# Antibody variants against a Mesorhizobium DUF6894 domain-containing protein

Target sequence, possibly a single domain of the protein: MALYYFDIDENGDLYPDDQGTNCEDFPQVKREAISALVDMIKESLPDGDHHRLSIKVRNDSGTIVLQVALNFDVEAEHRSARTSPDSHV

Starting antibody Fv: VH: QVQLVQSGAEVKKPGASVKVSCKGSGYTSNWRFVHWVRQAPGQRLEWIGEIKVRRGEAKYNQKFKGRVTLTVDISASTAYMELSSLRSEDTAVYYCARSIFSVSKIGIRDIWGQGTLVTVSS VL: DVVMTQSPLSLPVTPGEPASISCRSSQSLLSSFGKNKLNWYLQKPGQSPQLLIYGASNRDSGVPDRFSGSGSGTDFTLKISRVEAEDVGVYYCMQYFESPLTFGQGTKVEIK

Computed backbone of the complex, before any changes:
């Protein structure tokens, strides 16, 4: 059981973890970080074309031991010049 | 110590608007949302909506469609809820509550304001 | 909307005795990561709600250990092992699994 700090970045908005979470092992650290990313997206769906959500996990010495990220990109289909093999459309 | 202090009680006539303020103590780097909840007499608590502290992006319960506006002034550490076209059934105590961003507490409203009574009477 | 149903709605108790409050949701509140999105709040007379239990079973900081939460999915329970005079008020469960956030009707606990 050790104390880990989960600093969150949402599109450059930093949310430092000043409390920490006790985890028994590294698989739990990873599971908590991934679960948090999923919960954040469910709570607030992105409304822009680009959204980055990441967590950097620090141990109690301040060393980053894990980074996880979720990138969300929206690309609208535009009517561009057609490029079929016979694309003259 | 973190606190949310709301503006005082208001008495309004039907059709008017009310704007309730919710001031946090100091800057709150790990605050993600301020939520608004009301409790009419004899009724259960009812979620009105939420606003992201840093971006000012709001989401509303469809029940209040078009009548509620949430705003935030980051420099003043203050969130606002404005409810327009007031009706007698809008008489309630209105609460703000924070949602912090902690891996163990995502989506949790752990600090509530003291409440603001809004009375709508003709 | 997720409907939250509490029972009982009124719970008179003798000081020192246990109390138990049930909360049922119209759909599962269990996430794919095994987390139940359910909180318990106490609203003491004349006060705003205060968080007691988050994630169905986790006591918030400063909450006495006589309060415990249990259950999963659709059925949840708040227990007070020995009720004290300061525990009177209305207890609410709240789901935060999906919007809109919804509350139970409340359970009024009072000393008889």

The site spans a helical stretch of the target, Arg31 to Ser44, and neighbouring strands and loops. It mixes acidic residues such as Glu10, Asp13 and Glu32 with nonpolar surface from Phe6, Tyr15, Ala36 and Met40.

Antibody residues are marked heavy or light, and all others belong to the target. Numbering runs sequentially along each chain rather than following an antibody scheme. Nothing here is measured: structures and binding effects alike are computed. Each design is built from and compared with the best so far, called the working design.

## Heavy Glu57Tyr and light Lys35Tyr

Heavy Glu57, in CDR-H2, lies near the similarly charged Asp47, while light Lys35, in CDR-L1, forms a salt bridge with Glu32. What if both become tyrosine?

The pair is predicted to be harmful and is dropped. Heavy Tyr57 rests against Asp47, and light Tyr35 against Glu32 and Ser35. Losing the salt bridge may outweigh any relief from repulsion.

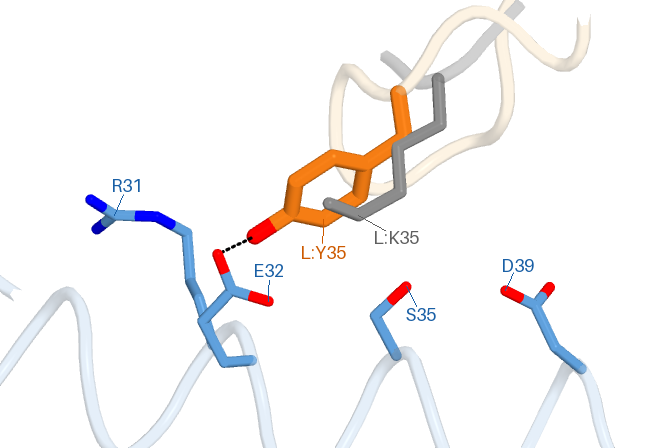
Light Lys35Tyr is shown with the old side chain gray, the new one orange, and target residues, including Glu32 and Ser35, blue. The close-ups each come from a single predicted structure, whose polar contacts are dashed; only those that persist from model to model count as bonds in the text.

## Heavy Ser102Asn and Gly107Ala

In CDR-H3, heavy Ser102 grazes Gln19 and heavy Gly107 grazes Glu43. How do the slightly larger asparagine and alanine fare?

This is expected to be a stronger binder and becomes the working design. Heavy Asn102 brushes Asp17, Gln19 and Thr21, while heavy Ala107 makes no lasting contact. Elsewhere, heavy Glu57 no longer approaches Asp47, which may help, but heavy Phe33 loses Glu43 and heavy Lys52 loses Ser44. The contacts give no clear explanation.

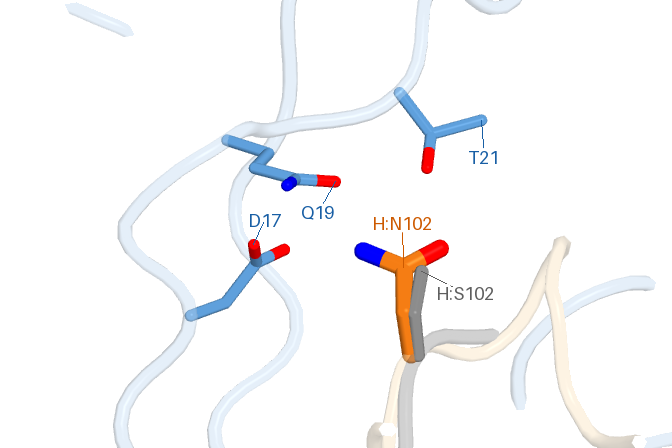
Heavy Ser102Asn appears beside target Asp17, Gln19 and Thr21.

## Heavy Asn102Arg

Heavy Asn102 only skims Asp17, Gln19 and Thr21. What does a long, positive arginine do here?

It is predicted to be very harmful, so asparagine stays. Arginine forms a salt bridge with Asp17, lies against Gln19, and hydrogen-bonds to Thr21 and the Gly20 backbone. However, light Phe97 loses its backbone hydrogen bond to Lys42. Accommodating a large residue may disturb the wider interface, however attractive its own contacts look.

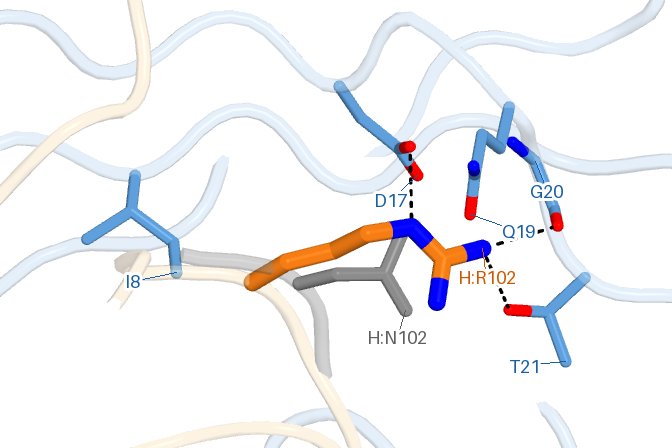
Heavy Asn102Arg is drawn with target Asp17, Gln19, Gly20 and Thr21.

## Heavy Asn30Met and Arg32Gly, light Phe33Tyr

In CDR-H1, heavy Asn30 brushes Tyr15, Pro16 and Asp18, and heavy Arg32 touches Tyr15 and forms salt bridges with Glu10 and Glu43. Light Phe33 lies against Ile34, Ser35 and Val38. What follows when all three change?

A much weaker binder is expected, and the design is set aside. It cannot be placed reliably on the target, so its contacts are unknown. Removing the arginine's salt bridges is one plausible cause.

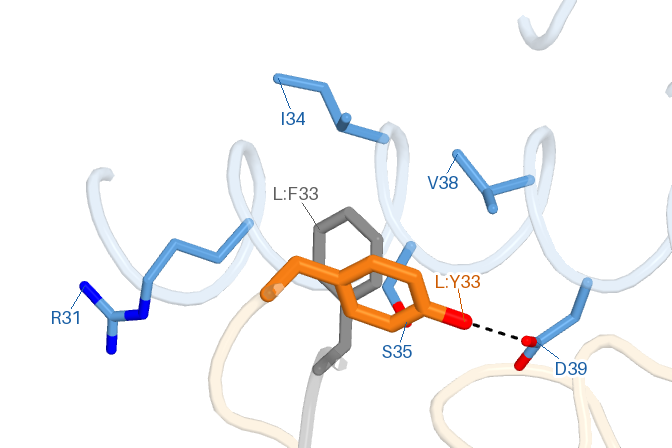
Light Phe33Tyr is shown with target Ile34, Ser35 and Val38.

## Heavy Arg54Trp

Heavy Arg54, in CDR-H2, lies along Asp13 and Tyr15 and hydrogen-bonds to the Leu14 backbone. How does tryptophan compare?

The substitution is predicted to be very harmful and is not kept. Of those partners only Tyr15 remains, and neighbouring heavy Arg55 loses its bonds to Asn11 and Asp13. A bulky, neutral ring probably suits this acidic edge poorly.

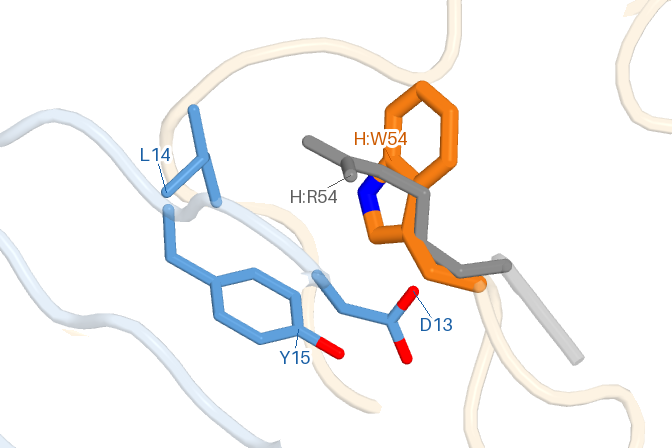
Heavy Arg54Trp appears with target Asp13, Leu14 and Tyr15.

## Heavy Arg55Asn

Heavy Arg55 forms a salt bridge with Asp13 and hydrogen-bonds to the Asn11 backbone. What happens with asparagine?

The result is expected to be a weaker binder, so arginine remains. Asparagine holds no steady contact, probably because it lacks both the reach and the charge.

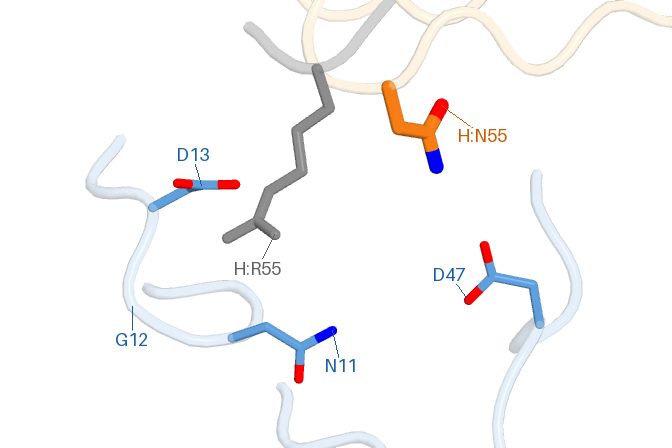
Heavy Arg55Asn is drawn near target Asn11, Gly12 and Asp13.

## Heavy Arg32Leu, Arg54Lys and Val103Ile

Heavy Arg32 pairs with Glu10 and Glu43, heavy Arg54 spans Asp13 to Tyr15, and heavy Val103 meets Phe6 and Ala36. What is the effect of substituting them together?

The combination is predicted to be harmful and is discarded. Heavy Lys54 bonds with Asp13 and Tyr15, and heavy Ile103 adds contact with Glu32, but heavy Leu32 has no stable partner. The lost glutamate salt bridges are a likely cost, though that substitution is not isolated.

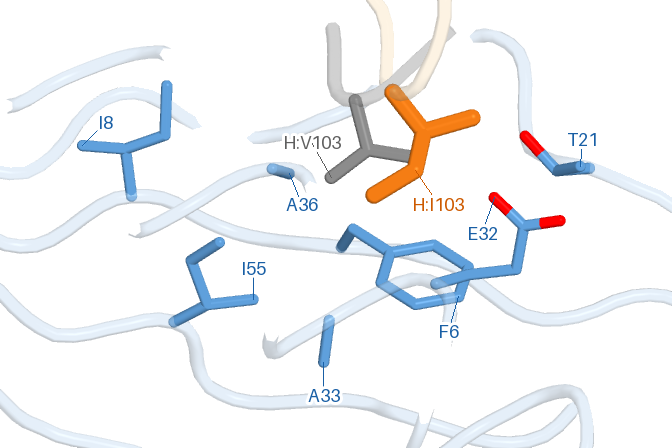
Heavy Val103Ile is shown among target Phe6, Glu32 and Ala36.

## Heavy Arg54Lys

Heavy Arg54 contacts Asp13, Tyr15 and the Leu14 backbone. What does lysine do on its own?

It is predicted to be harmless but no gain, and the working design keeps arginine. Lysine still rests against Asp13 and Tyr15 without the backbone hydrogen bond, suggesting that a long, positive side chain matters more than that bond.

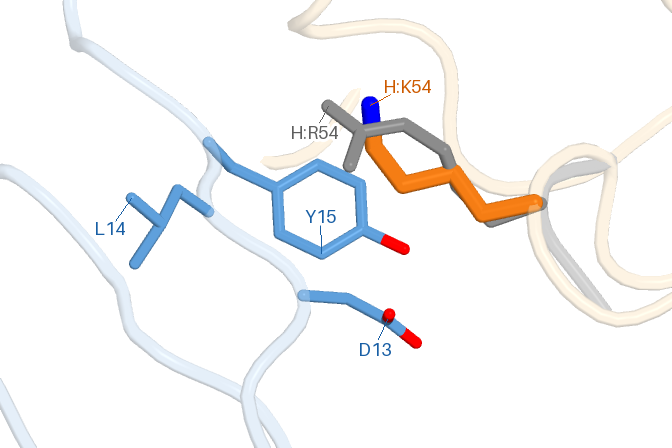
Heavy Arg54Lys appears beside target Asp13, Leu14 and Tyr15.

## Heavy Ser29Thr, Arg55Tyr and Val103Ser

Heavy Ser29 skims Leu14 to Pro16, heavy Arg55 bonds with Asn11 and Asp13, and heavy Val103 sits against Phe6 and Ala36. How does the design respond to these three substitutions?

It is expected to be a far weaker binder, and none is kept. Heavy Thr29 grazes Tyr15, heavy Tyr55 has only a hydrogen bond to Asp13, and heavy Ser103 loses Ala36. Heavy Arg54 also releases Leu14. Lost charge pairing and reduced nonpolar contact may both contribute.

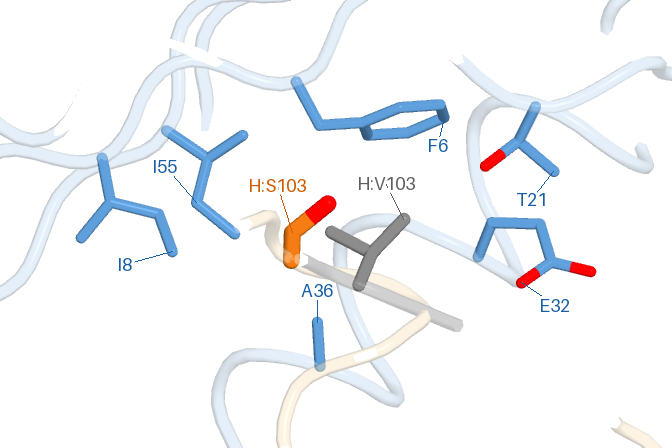
Heavy Val103Ser is drawn with target Phe6, Ile8 and Ala36.

## Heavy Phe101Ala

The ring of heavy Phe101, in CDR-H3, contacts Ile8, Glu10, Tyr15 and Met40. What if only a methyl group remains?

Alanine is predicted to be helpful and joins the working design. It touches only Tyr15, but heavy Asn102 now hydrogen-bonds to Gln19, heavy Lys59 bonds to the Leu45 backbone, and heavy Ile106 reaches Met40. Removing the ring may let the surrounding loops settle more comfortably.

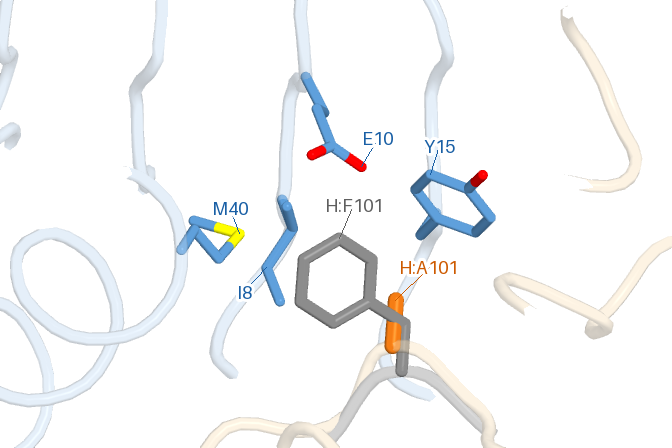
Heavy Phe101Ala is shown with target Ile8, Glu10, Tyr15 and Met40.

## Heavy Ser104Ile, Ala107Gly and Arg109Leu

Further along CDR-H3, heavy Ser104 brushes Thr21, heavy Ala107 now brushes Glu43, and heavy Arg109 has no regular target partner. What comes of changing all three?

A stronger binder is expected, and all three are carried forward. Heavy Ile104 sits against Thr21, the restored heavy Gly107 grazes Glu43, and heavy Leu109 makes no steady contact. Heavy Ile106 gains Ala36, while the recent hydrogen bonds to Gln19 and Leu45 disappear. Better nonpolar packing is plausible, but no single substitution can take the credit.

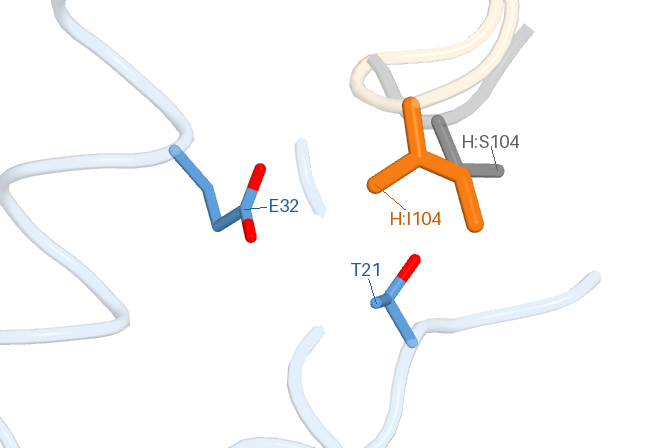
Heavy Ser104Ile appears near target Thr21 and Glu32.

## Heavy Arg54Lys with the altered CDR-H3

Heavy Arg54 still meets Asp13, Tyr15 and the Leu14 backbone. How does lysine fare in this setting?

Predicted binding is essentially unchanged, and arginine stays. Lysine again keeps Asp13 and Tyr15 while giving up Leu14, which supports the idea that the backbone bond is dispensable.

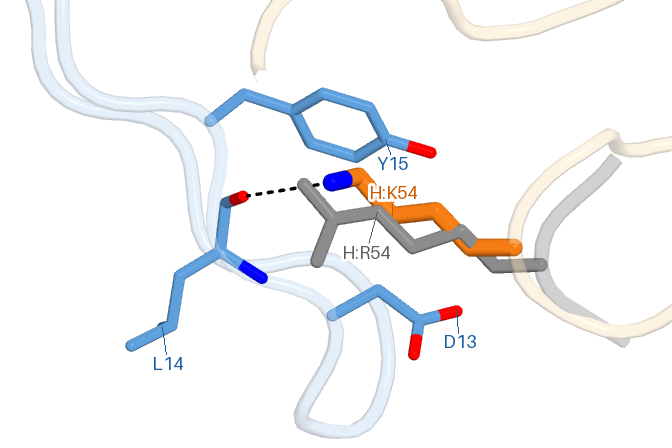
Target Asp13, Leu14 and Tyr15 are drawn with heavy Arg54Lys.

## Heavy Ala101Val and Ile106Val

Heavy Ala101 touches Tyr15, and heavy Ile106 lies across Ala36, Asp39 and Met40. What does valine at both positions do?

Together they are predicted to be harmful, so the working design stands. Heavy Val101 adds Ile8 and Met40, and heavy Val106 keeps the same partners, but heavy Ile104 loses Thr21. Extra bulk at heavy 101 may shift the loop, or the shorter heavy Val106 may fit less snugly.

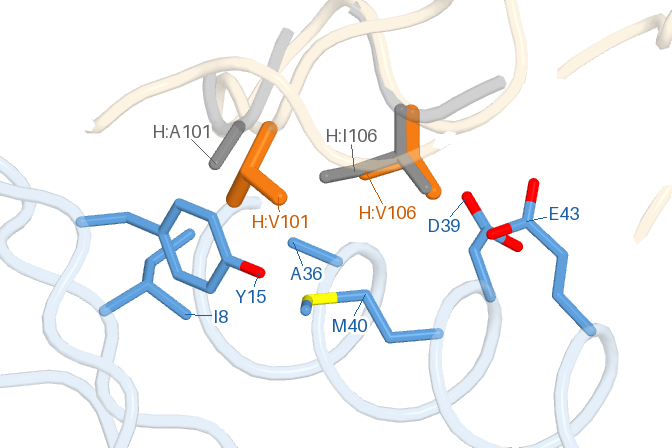
Heavy Ala101Val and Ile106Val are shown with target Ile8, Tyr15, Ala36, Asp39 and Met40.

## Heavy Glu57Gly, Lys105Leu and Ile108Val

None of these heavy residues, in CDR-H2 and CDR-H3, consistently touches the target. Does substituting them matter?

The design is expected to be a weaker binder and is dropped. The replacements make no steady contacts either, while heavy Arg54 loses Tyr15 and heavy Lys52 gains a hydrogen bond to Ser44. These contacts explain little, and an effect on loop shape is possible.

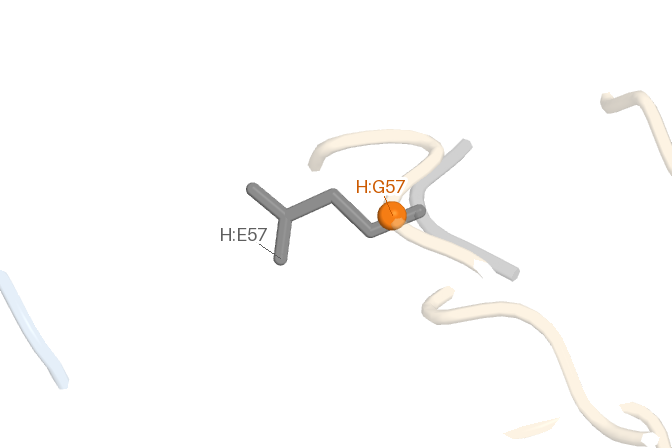
Heavy Glu57Gly is shown with no target residue close enough to draw.

## Heavy Arg32His, Asn102Trp and Ile106Phe

Heavy Arg32 engages Glu10, Glu43 and Tyr15, heavy Asn102 skims Ile8, Asp17 and Gln19, and heavy Ile106 covers Ala36, Asp39 and Met40. What happens with a ring at each position?

This set is predicted to be very harmful and is not adopted. Heavy His32 has no lasting contact, heavy Trp102 lies against Pro16, Asp17 and Gln19, and heavy Phe106 trades Ala36 for Glu43. Heavy Arg55 loses its bonds to Asn11 and Asp13, although heavy Arg54 now pairs with Asp13. Lost salt bridges and added bulk may share the blame.

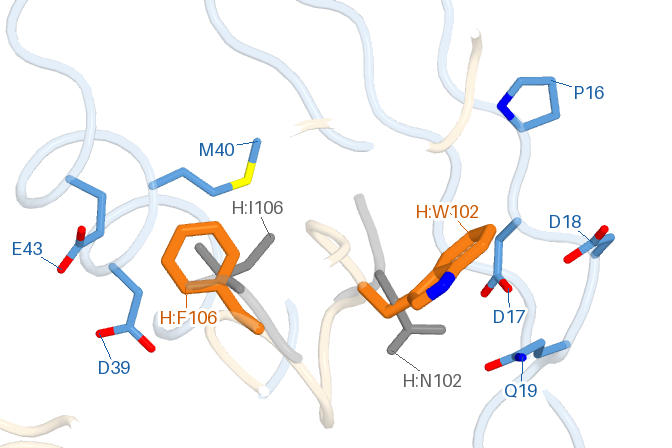
Heavy Asn102Trp and Ile106Phe appear with target Pro16, Asp17, Gln19, Asp39, Met40 and Glu43.

## The final design

The best design carries heavy Phe101Ala, Ser102Asn, Ser104Ile and Arg109Leu. Its interface is modelled with confidence, and it is expected to be a much stronger binder than the start.

Final sequence: VH: QVQLVQSGAEVKKPGASVKVSCKGSGYTSNWRFVHWVRQAPGQRLEWIGEIKVRRGEAKYNQKFKGRVTLTVDISASTAYMELSSLRSEDTAVYYCARSIANVIKIGILDIWGQGTLVTVSS VL: DVVMTQSPLSLPVTPGEPASISCRSSQSLLSSFGKNKLNWYLQKPGQSPQLLIYGASNRDSGVPDRFSGSGSGTDFTLKISRVEAEDVGVYYCMQYFESPLTFGQGTKVEIK

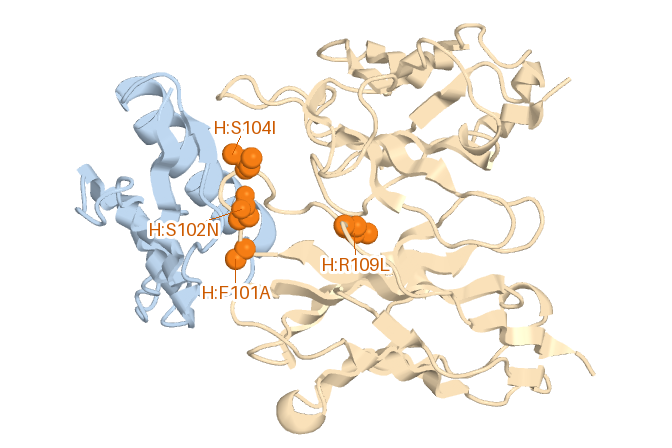
The whole complex shows the target in pale blue and the antibody in pale orange, with side chains that differ from the start as orange spheres.

## What this target wants from a binder

The predictions favor long, positive side chains facing the target's acidic residues. Heavy Arg55 pairs with Asp13, and heavy 54 accepts arginine or lysine. Heavy Arg32 pairs with Glu10 and Glu43, and light Lys35 with Glu32, though both are substituted only in combinations. Heavy Lys52 and light Lys37, never varied, add salt bridges to Glu10 and Asp39.

In CDR-H3, the favored pattern is compact residues at heavy 101 and 102, followed by aliphatic ones: heavy Val103 against Phe6 and Ala36, heavy Ile104 against Thr21, and heavy Ile106 against the helix, which light Phe33 also meets.

The predictions argue against bulk at heavy 101 or 102, tryptophan at heavy 54, and removing the positive charges that pair with the target. They favor the fit of the whole interface over extra contacts at any one residue.